Side-chain changes in a nanobody against a DUF4783 protein

The surface in question is formed mainly by a helix near the target's C-terminus, the strands beside it and the loop that ends the chain. It mixes hydrophobic side chains with charged ones, many of them acidic. The target is a DUF4783 domain-containing protein from Rhodanobacteraceae, and the binder is a nanobody, with three variable loops (CDR1 to CDR3) on a conserved framework.

Target sequence: MHRMIAITMLFALLALPAFAQQDAEQQKIAYLIDSVATLQGATFIRNGTEYDAKHAADHMRLKLRFAGSRVKTAEDFITYCGTGSSISGIKYTIRFRDGRVVDSATFLLGKLAEYEIGHEDHALIPPVH

Starting design: QVQLVESGGGLVRPGGSLRLSCAASGSTSNIVLMGWYRQAPGKQRELVARITSIGSIKYADSVKGRFTISRDNAKNAVYLQMNSLKPEDTAVYYCNAIRAGRPLKRYWGQGTQVTVSS

In silico complex, binder last:
Amino acid sequence: MHRMIAITMLFALLALPAFAQQDAEQQKIAYLIDSVATLQGATFIRNGTEYDAKHAADHMRLKLRFAGSRVKTAEDFITYCGTGSSISGIKYTIRFRDGRVVDSATFLLGKLAEYEIGHEDHALIPPVH
Amino acid sequence: QVQLVESGGGLVRPGGSLRLSCAASGSTSNIVLMGWYRQAPGKQRELVARITSIGSIKYADSVKGRFTISRDNAKNAVYLQMNSLKPEDTAVYYCNAIRAGRPLKRYWGQGTQVTVSS
């Protein structure tokens, strides 16, 4: 039973690797945007102006559309869409309910790490190669 | 490359407390997550607790309310306060760190023994 699934995954890896990798990266990007959209009790700061989580997520979606093909990976998304204004040079920051202020990129990199090790922890059985 | 050194393990009676410490050294500028896993004899390694550089925390259900993870970002150190220890907490405890990069890199300490026994 498990061999049938492995054969299918191997064929997809050999025949269409670019599409499989881009789909996986798009899933990571969606997770990152959702992490912003659902963050409770946080204030997003962009060029000195405060925004709620919904507006921050919408802004990241807008930046993603304008970035186009420059964003191929989740790390590209963080660089081009989640780090700061390219015009002003000012980094995006998040103020949490407890008053801590952190860079948006640092938050997003932490979420990406959680996503990736979350999948690894659930798959402590031998990984698919 | 990152090296992780655990300390604070030992022998303690049921109901007792221990505090584990882990310090990271080397290329530590981009450590975005640190945590603790444990492995008992004959069992698979399991997550105990993890914390991001921004303070986002996850605990295993079996330790919630008894264990507390904290992090000192300036020292790249992570701590695990273990209260109300039970015999089933007996294991080797491993420090873990994730460094941002392409790809993300995961590092492990050598482990510290915790034994909870009468």

Every structure and outcome here is computed from a model of the interface, not measured. Residues are numbered sequentially along each chain, not by an antibody scheme. Each variant makes one change to the working design, meaning the best binder so far, and is compared with it.

1. Thr52 to Tyr, in CDR2, is predicted to make the binder less potent at binding the target. Neither the starting design nor this variant can be placed reliably on the target, so there are no contacts to explain the drop. Thr52 stays.

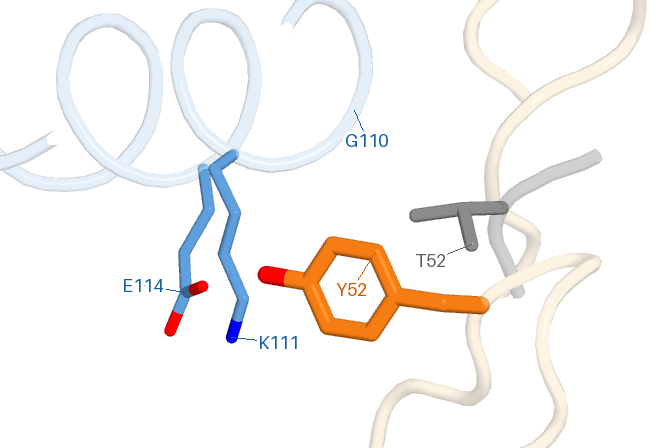
Thr52 to Tyr near target Gly110, Lys111 and Glu114, with the old side chain in gray, the new one in orange and target residues in blue. Each close-up shows one of several predicted models, with close polar atoms joined by dashes; the text goes by what most predictions agree on, which may be fewer bonds.

2. For Val32 to Leu, in CDR1, computed affinity is about flat. Leucine adds one carbon to a hydrophobic side chain, but the binder's placement is still uncertain, so this says little about the position. Val32 stays.

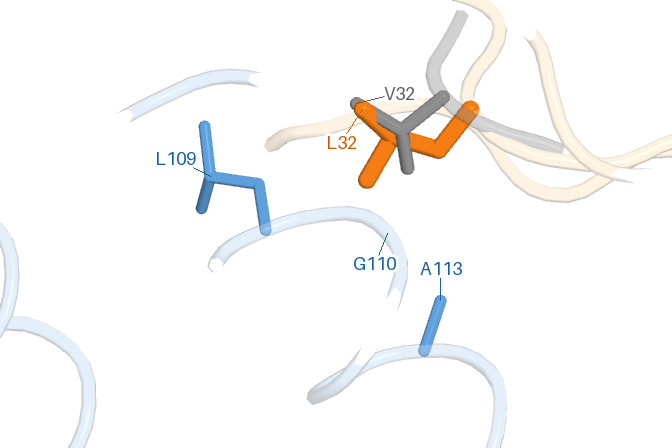
Val32 to Leu, with target Leu109, Gly110 and Ala113.

3. According to the prediction, Ser56 to Asn, in CDR2, makes the binder better at holding the target. The complex now has a well-defined arrangement. Asn56 itself only grazes target Glu114, so its direct contacts do not account for the gain. This variant becomes the working design.

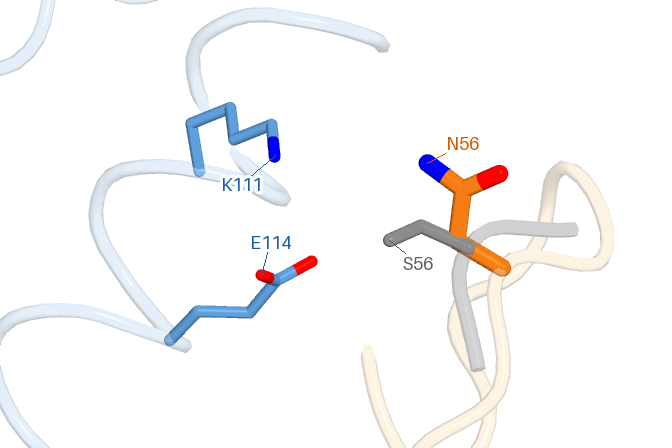
Ser56 to Asn, with target Lys111 and Glu114.

4. With Ile54 to Trp, in CDR2, modelled binding is roughly preserved. Ile54 lies against target Phe96, Val102, Thr106 and Phe107, a largely hydrophobic patch where strands meet helix, and makes a backbone hydrogen bond to target Arg100. Tryptophan keeps most of this, trading Thr106 for target Gly110. Binder Val32 also gains contact with Gly110, while binder Thr52 leaves target Glu114. The patch seems to accept either hydrophobe without rewarding extra bulk, and Ile54 stays.

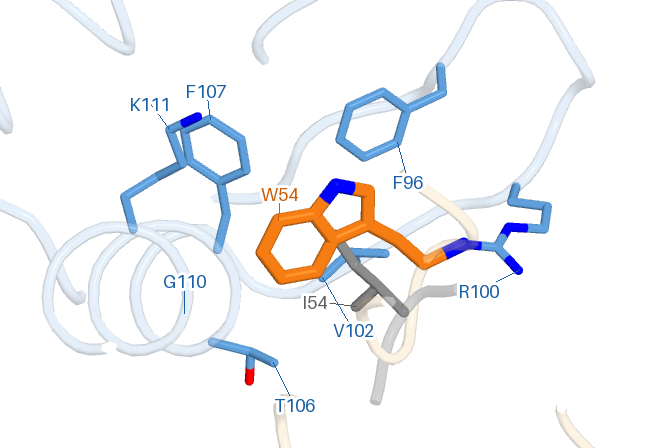
Ile54 to Trp, with target residues including Phe96, Arg100, Val102 and Phe107.

5. Pro103 to Ser, in CDR3, is expected to render the binder far more potent at binding. Both residues only brush target Glu75, and binder Arg102 loses its packing on Glu75 and its salt bridge to target Asp76. These contacts do not explain the gain. Proline restricts the backbone, so serine may let the loop take a more suitable shape. Ser103 is carried forward.

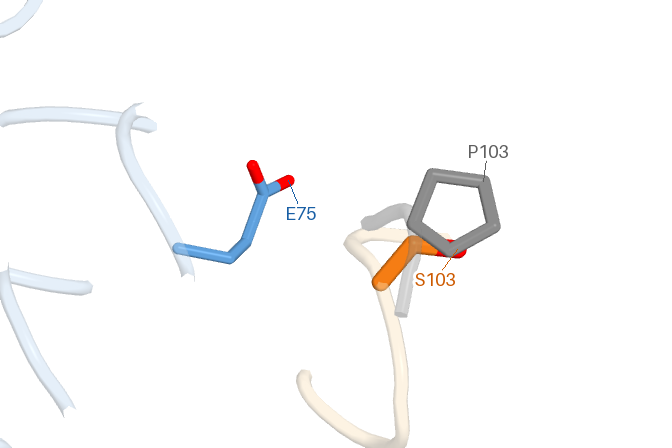
Pro103 to Ser, with target Glu75.

6. For Arg102 to Tyr, in CDR3, predicted affinity goes down. Either side chain makes only marginal contact with target Glu75. One possibility is that a positive charge helps near this acidic spot even without a salt bridge. Arg102 stays.

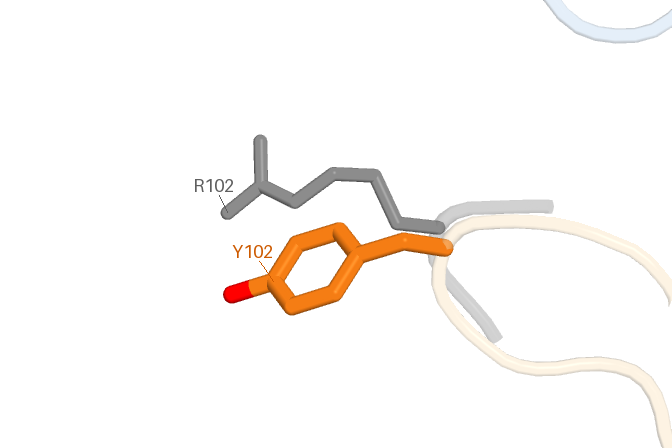
Arg102 to Tyr, with no target residue close enough to be drawn.

7. The prediction has Ile98 to Met, in CDR3, making the binder worse at holding the target. Both side chains rest on Ala113 and Ile117 of the target helix. With the partners unchanged, the cause is unclear, though flexible methionine may fit less snugly than branched isoleucine. Ile98 stays.

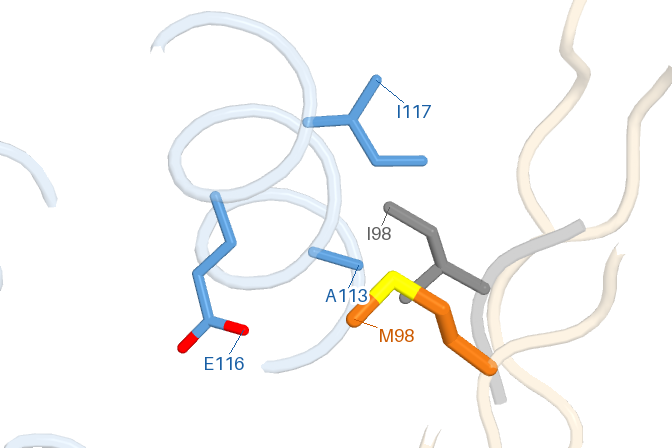
Ile98 to Met, with target Ala113, Glu116 and Ile117.

8. With Val32 to Ile, computed binding is enhanced. Both residues sit against target Leu109, and isoleucine may fill that contact better by adding a carbon while keeping valine's branch near the backbone. Leucine, which branches farther out, brings no gain in variant 2, although that design lacks a reliable placement. Ile32 joins the working design.

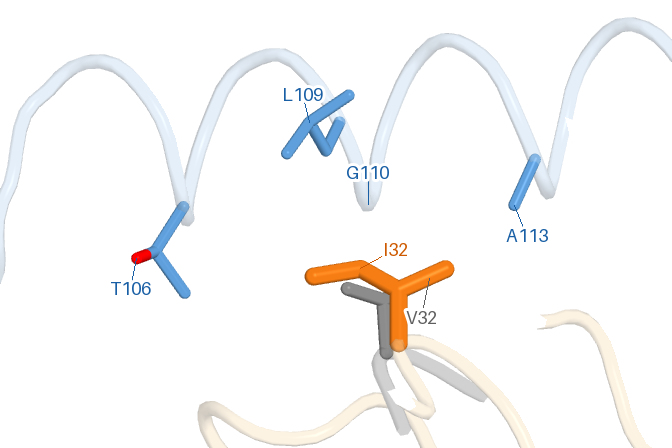
Val32 to Ile, with target Thr106, Leu109, Gly110 and Ala113.

9. Thr52 to Leu is predicted to leave the binder about equally potent at binding. Threonine packs against target Glu114, and leucine reaches target Gly110 as well. Binder Asn56 gains a hydrogen bond to target Arg100, while binder Leu33 loses contact with Glu114. The gains and loss may cancel, and Thr52 stays.

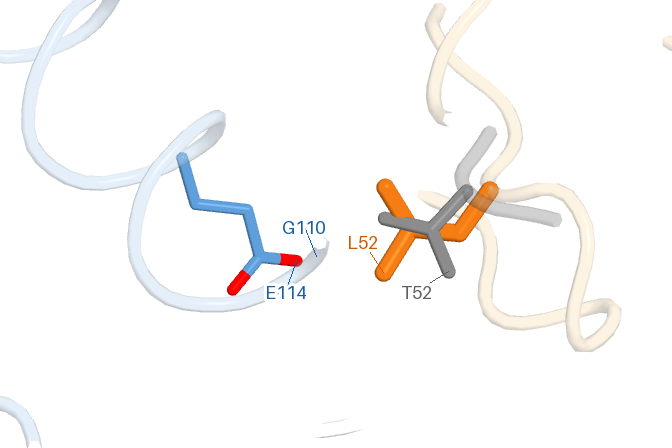
Thr52 to Leu, with target Gly110 and Glu114.

10. For Thr52 to Ala, computed affinity falls sharply. Alanine gives up the contact with target Glu114 and finds no steady replacement, and binder Leu33 comes away from target Glu114 and Ile117. Binder Asn56 again bonds to target Arg100, apparently without making up the loss. A lone methyl group seems too small to support the packing here, so Thr52 stays.

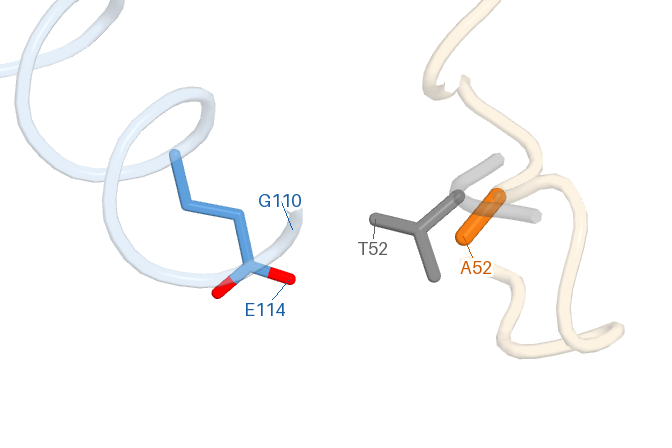
Thr52 to Ala, with target Gly110 and Glu114.

11. According to the prediction, Thr52 to Val loosens the binder's hold. Like leucine, valine touches target Gly110 and Glu114 while binder Leu33 loses Glu114, so packing partners alone do not separate the two. Valine is about threonine's size but lacks its hydroxyl. Leucine may offset that loss through longer reach, or through the accompanying bond from binder Asn56, which is absent here. Thr52 stays.

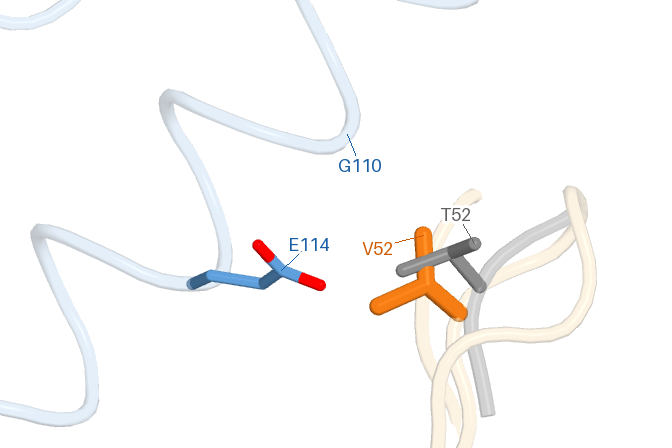
Thr52 to Val, with target Gly110 and Glu114.

12. With Arg106 to His, in CDR3, predicted binding is largely preserved. Arginine leans on target Ile117 and forms salt bridges with target Glu120 and Asp121. Histidine keeps Ile117 and replaces the bridges with a hydrogen bond to target Glu116 and packing on target Leu124. Binder Leu33 loses Ile117, and binder Tyr37 loses Asp121. The salt bridges therefore appear replaceable, but with no net gain, Arg106 stays.

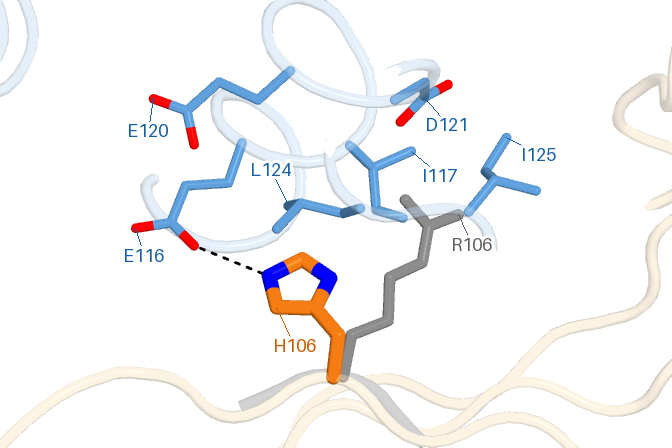
Arg106 to His, with target Glu116, Ile117, Glu120, Asp121, Leu124 and Ile125.

13. Ser53 to Asp, in CDR2, is expected to make the binder far less potent at binding. Serine only skims target Thr106, yet with aspartate the binder can no longer be placed with confidence. A charged group may be costly beside the hydrophobic patch that binder Ile54 occupies, though no contacts are available to confirm this. Ser53 stays.

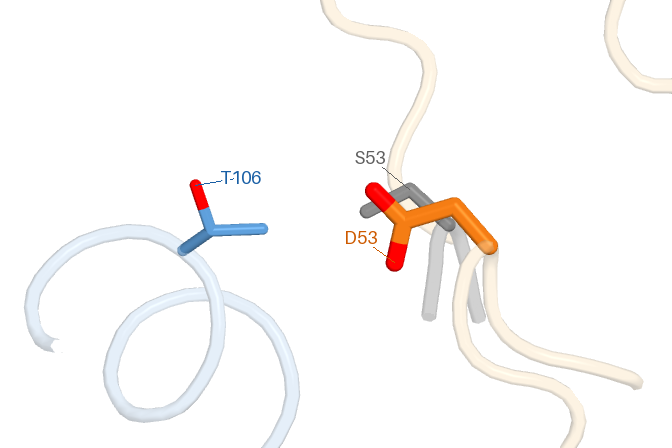
Ser53 to Asp, with target Thr106.

14. For Arg106 to Tyr, modelled affinity drops. Like histidine, tyrosine exchanges the salt bridges for target Glu116 and Leu124, with the same losses at binder Leu33 and Tyr37. Unlike histidine, it also lets go of target Ile117, which may be the important difference. Binder Tyr37, Arg45 and Trp108 gain packing on target Ile117, Pro126 and Leu124, respectively, but this seems insufficient. Arg106 stays.

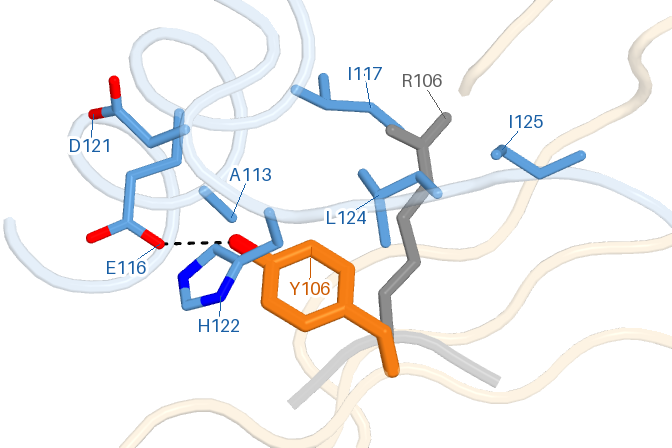
Arg106 to Tyr, with target residues including Glu116, Ile117, Asp121 and Leu124.

15. By the prediction, Arg106 to Thr makes the binder far worse at holding the target. Where arginine engages target Ile117, Glu120 and Asp121, the threonine variant has no dependable arrangement to inspect. Threonine may be too short to reach the partners of either arginine or the two ring side chains. Arg106 stays.

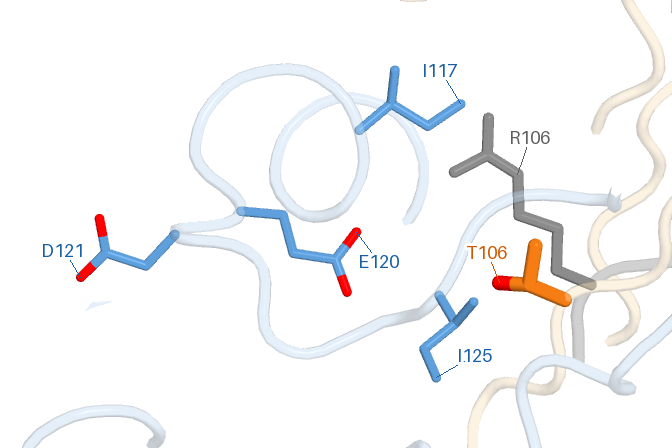
Arg106 to Thr, with target Ile117, Glu120, Asp121 and Ile125.

16. With Arg50 to Tyr, in CDR2, predicted binding is greatly enhanced. Arginine packs against target Glu114 and forms a salt bridge with it. Tyrosine keeps the packing, makes a hydrogen bond in place of the bridge, and also covers target Ile117. In the binder's framework, Leu47 gains Ile117, and Tyr37 moves its hydrogen bond and packing from target Asp121 to Glu120. Binder Leu33 loses Glu114. Tyrosine probably suits this spot because it offers a hydroxyl to the acid and a ring to the hydrophobe one helical turn away. Tyr50 is kept.

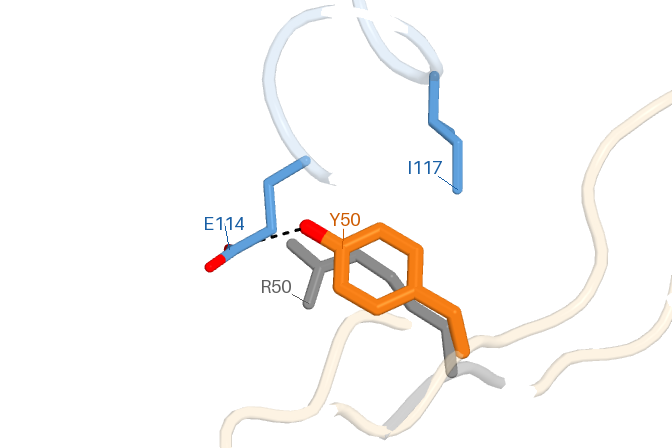
Arg50 to Tyr, with target Glu114 and Ile117.

The best design overall combines Val32 to Ile, Arg50 to Tyr, Ser56 to Asn and Pro103 to Ser. It is predicted to bind far better than the starting design, and its interface is modelled with confidence.

Final design: QVQLVESGGGLVRPGGSLRLSCAASGSTSNIILMGWYRQAPGKQRELVAYITSIGNIKYADSVKGRFTISRDNAKNAVYLQMNSLKPEDTAVYYCNAIRAGRSLKRYWGQGTQVTVSS

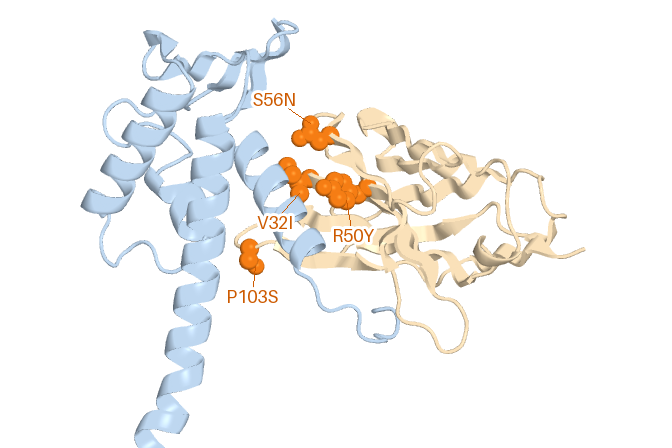
The whole final complex, with the target in pale blue, the binder in pale orange and the side chains that differ from the start as orange spheres.

Against this target, the predictions favor hydrophobic cover along the helix. Binder Ile32 and Ala100 meet target Leu109, binder Leu33, Ile98 and Leu104 meet target Ala113, and binder Leu33, Leu47, Tyr50 and Ile98 surround target Ile117. Isoleucine is preferred over valine at binder position 32 and over methionine at 98, while either isoleucine or tryptophan at 54 serves the patch by the strands. Framework residues Gln44, Arg45, Trp108 and Gln110 lie along the target's tail, though their importance is untested.

At the target's acidic residues, the predictions favor side chains that combine reach with a polar group, and a positive charge is not always needed. Tyrosine at binder position 50 and threonine at 52 suit target Glu114, with leucine an even trade at 52. Arginine at 106 pairs with target Glu120, and histidine does about as well through other partners. At the binder's margins, Asn56, Arg102 and Ser103 are favored despite little direct contact. The predictions argue against alanine, valine or, on weaker structural evidence, tyrosine at 52, aspartate at 53, tyrosine at 102, proline at 103, and tyrosine or especially threonine at 106.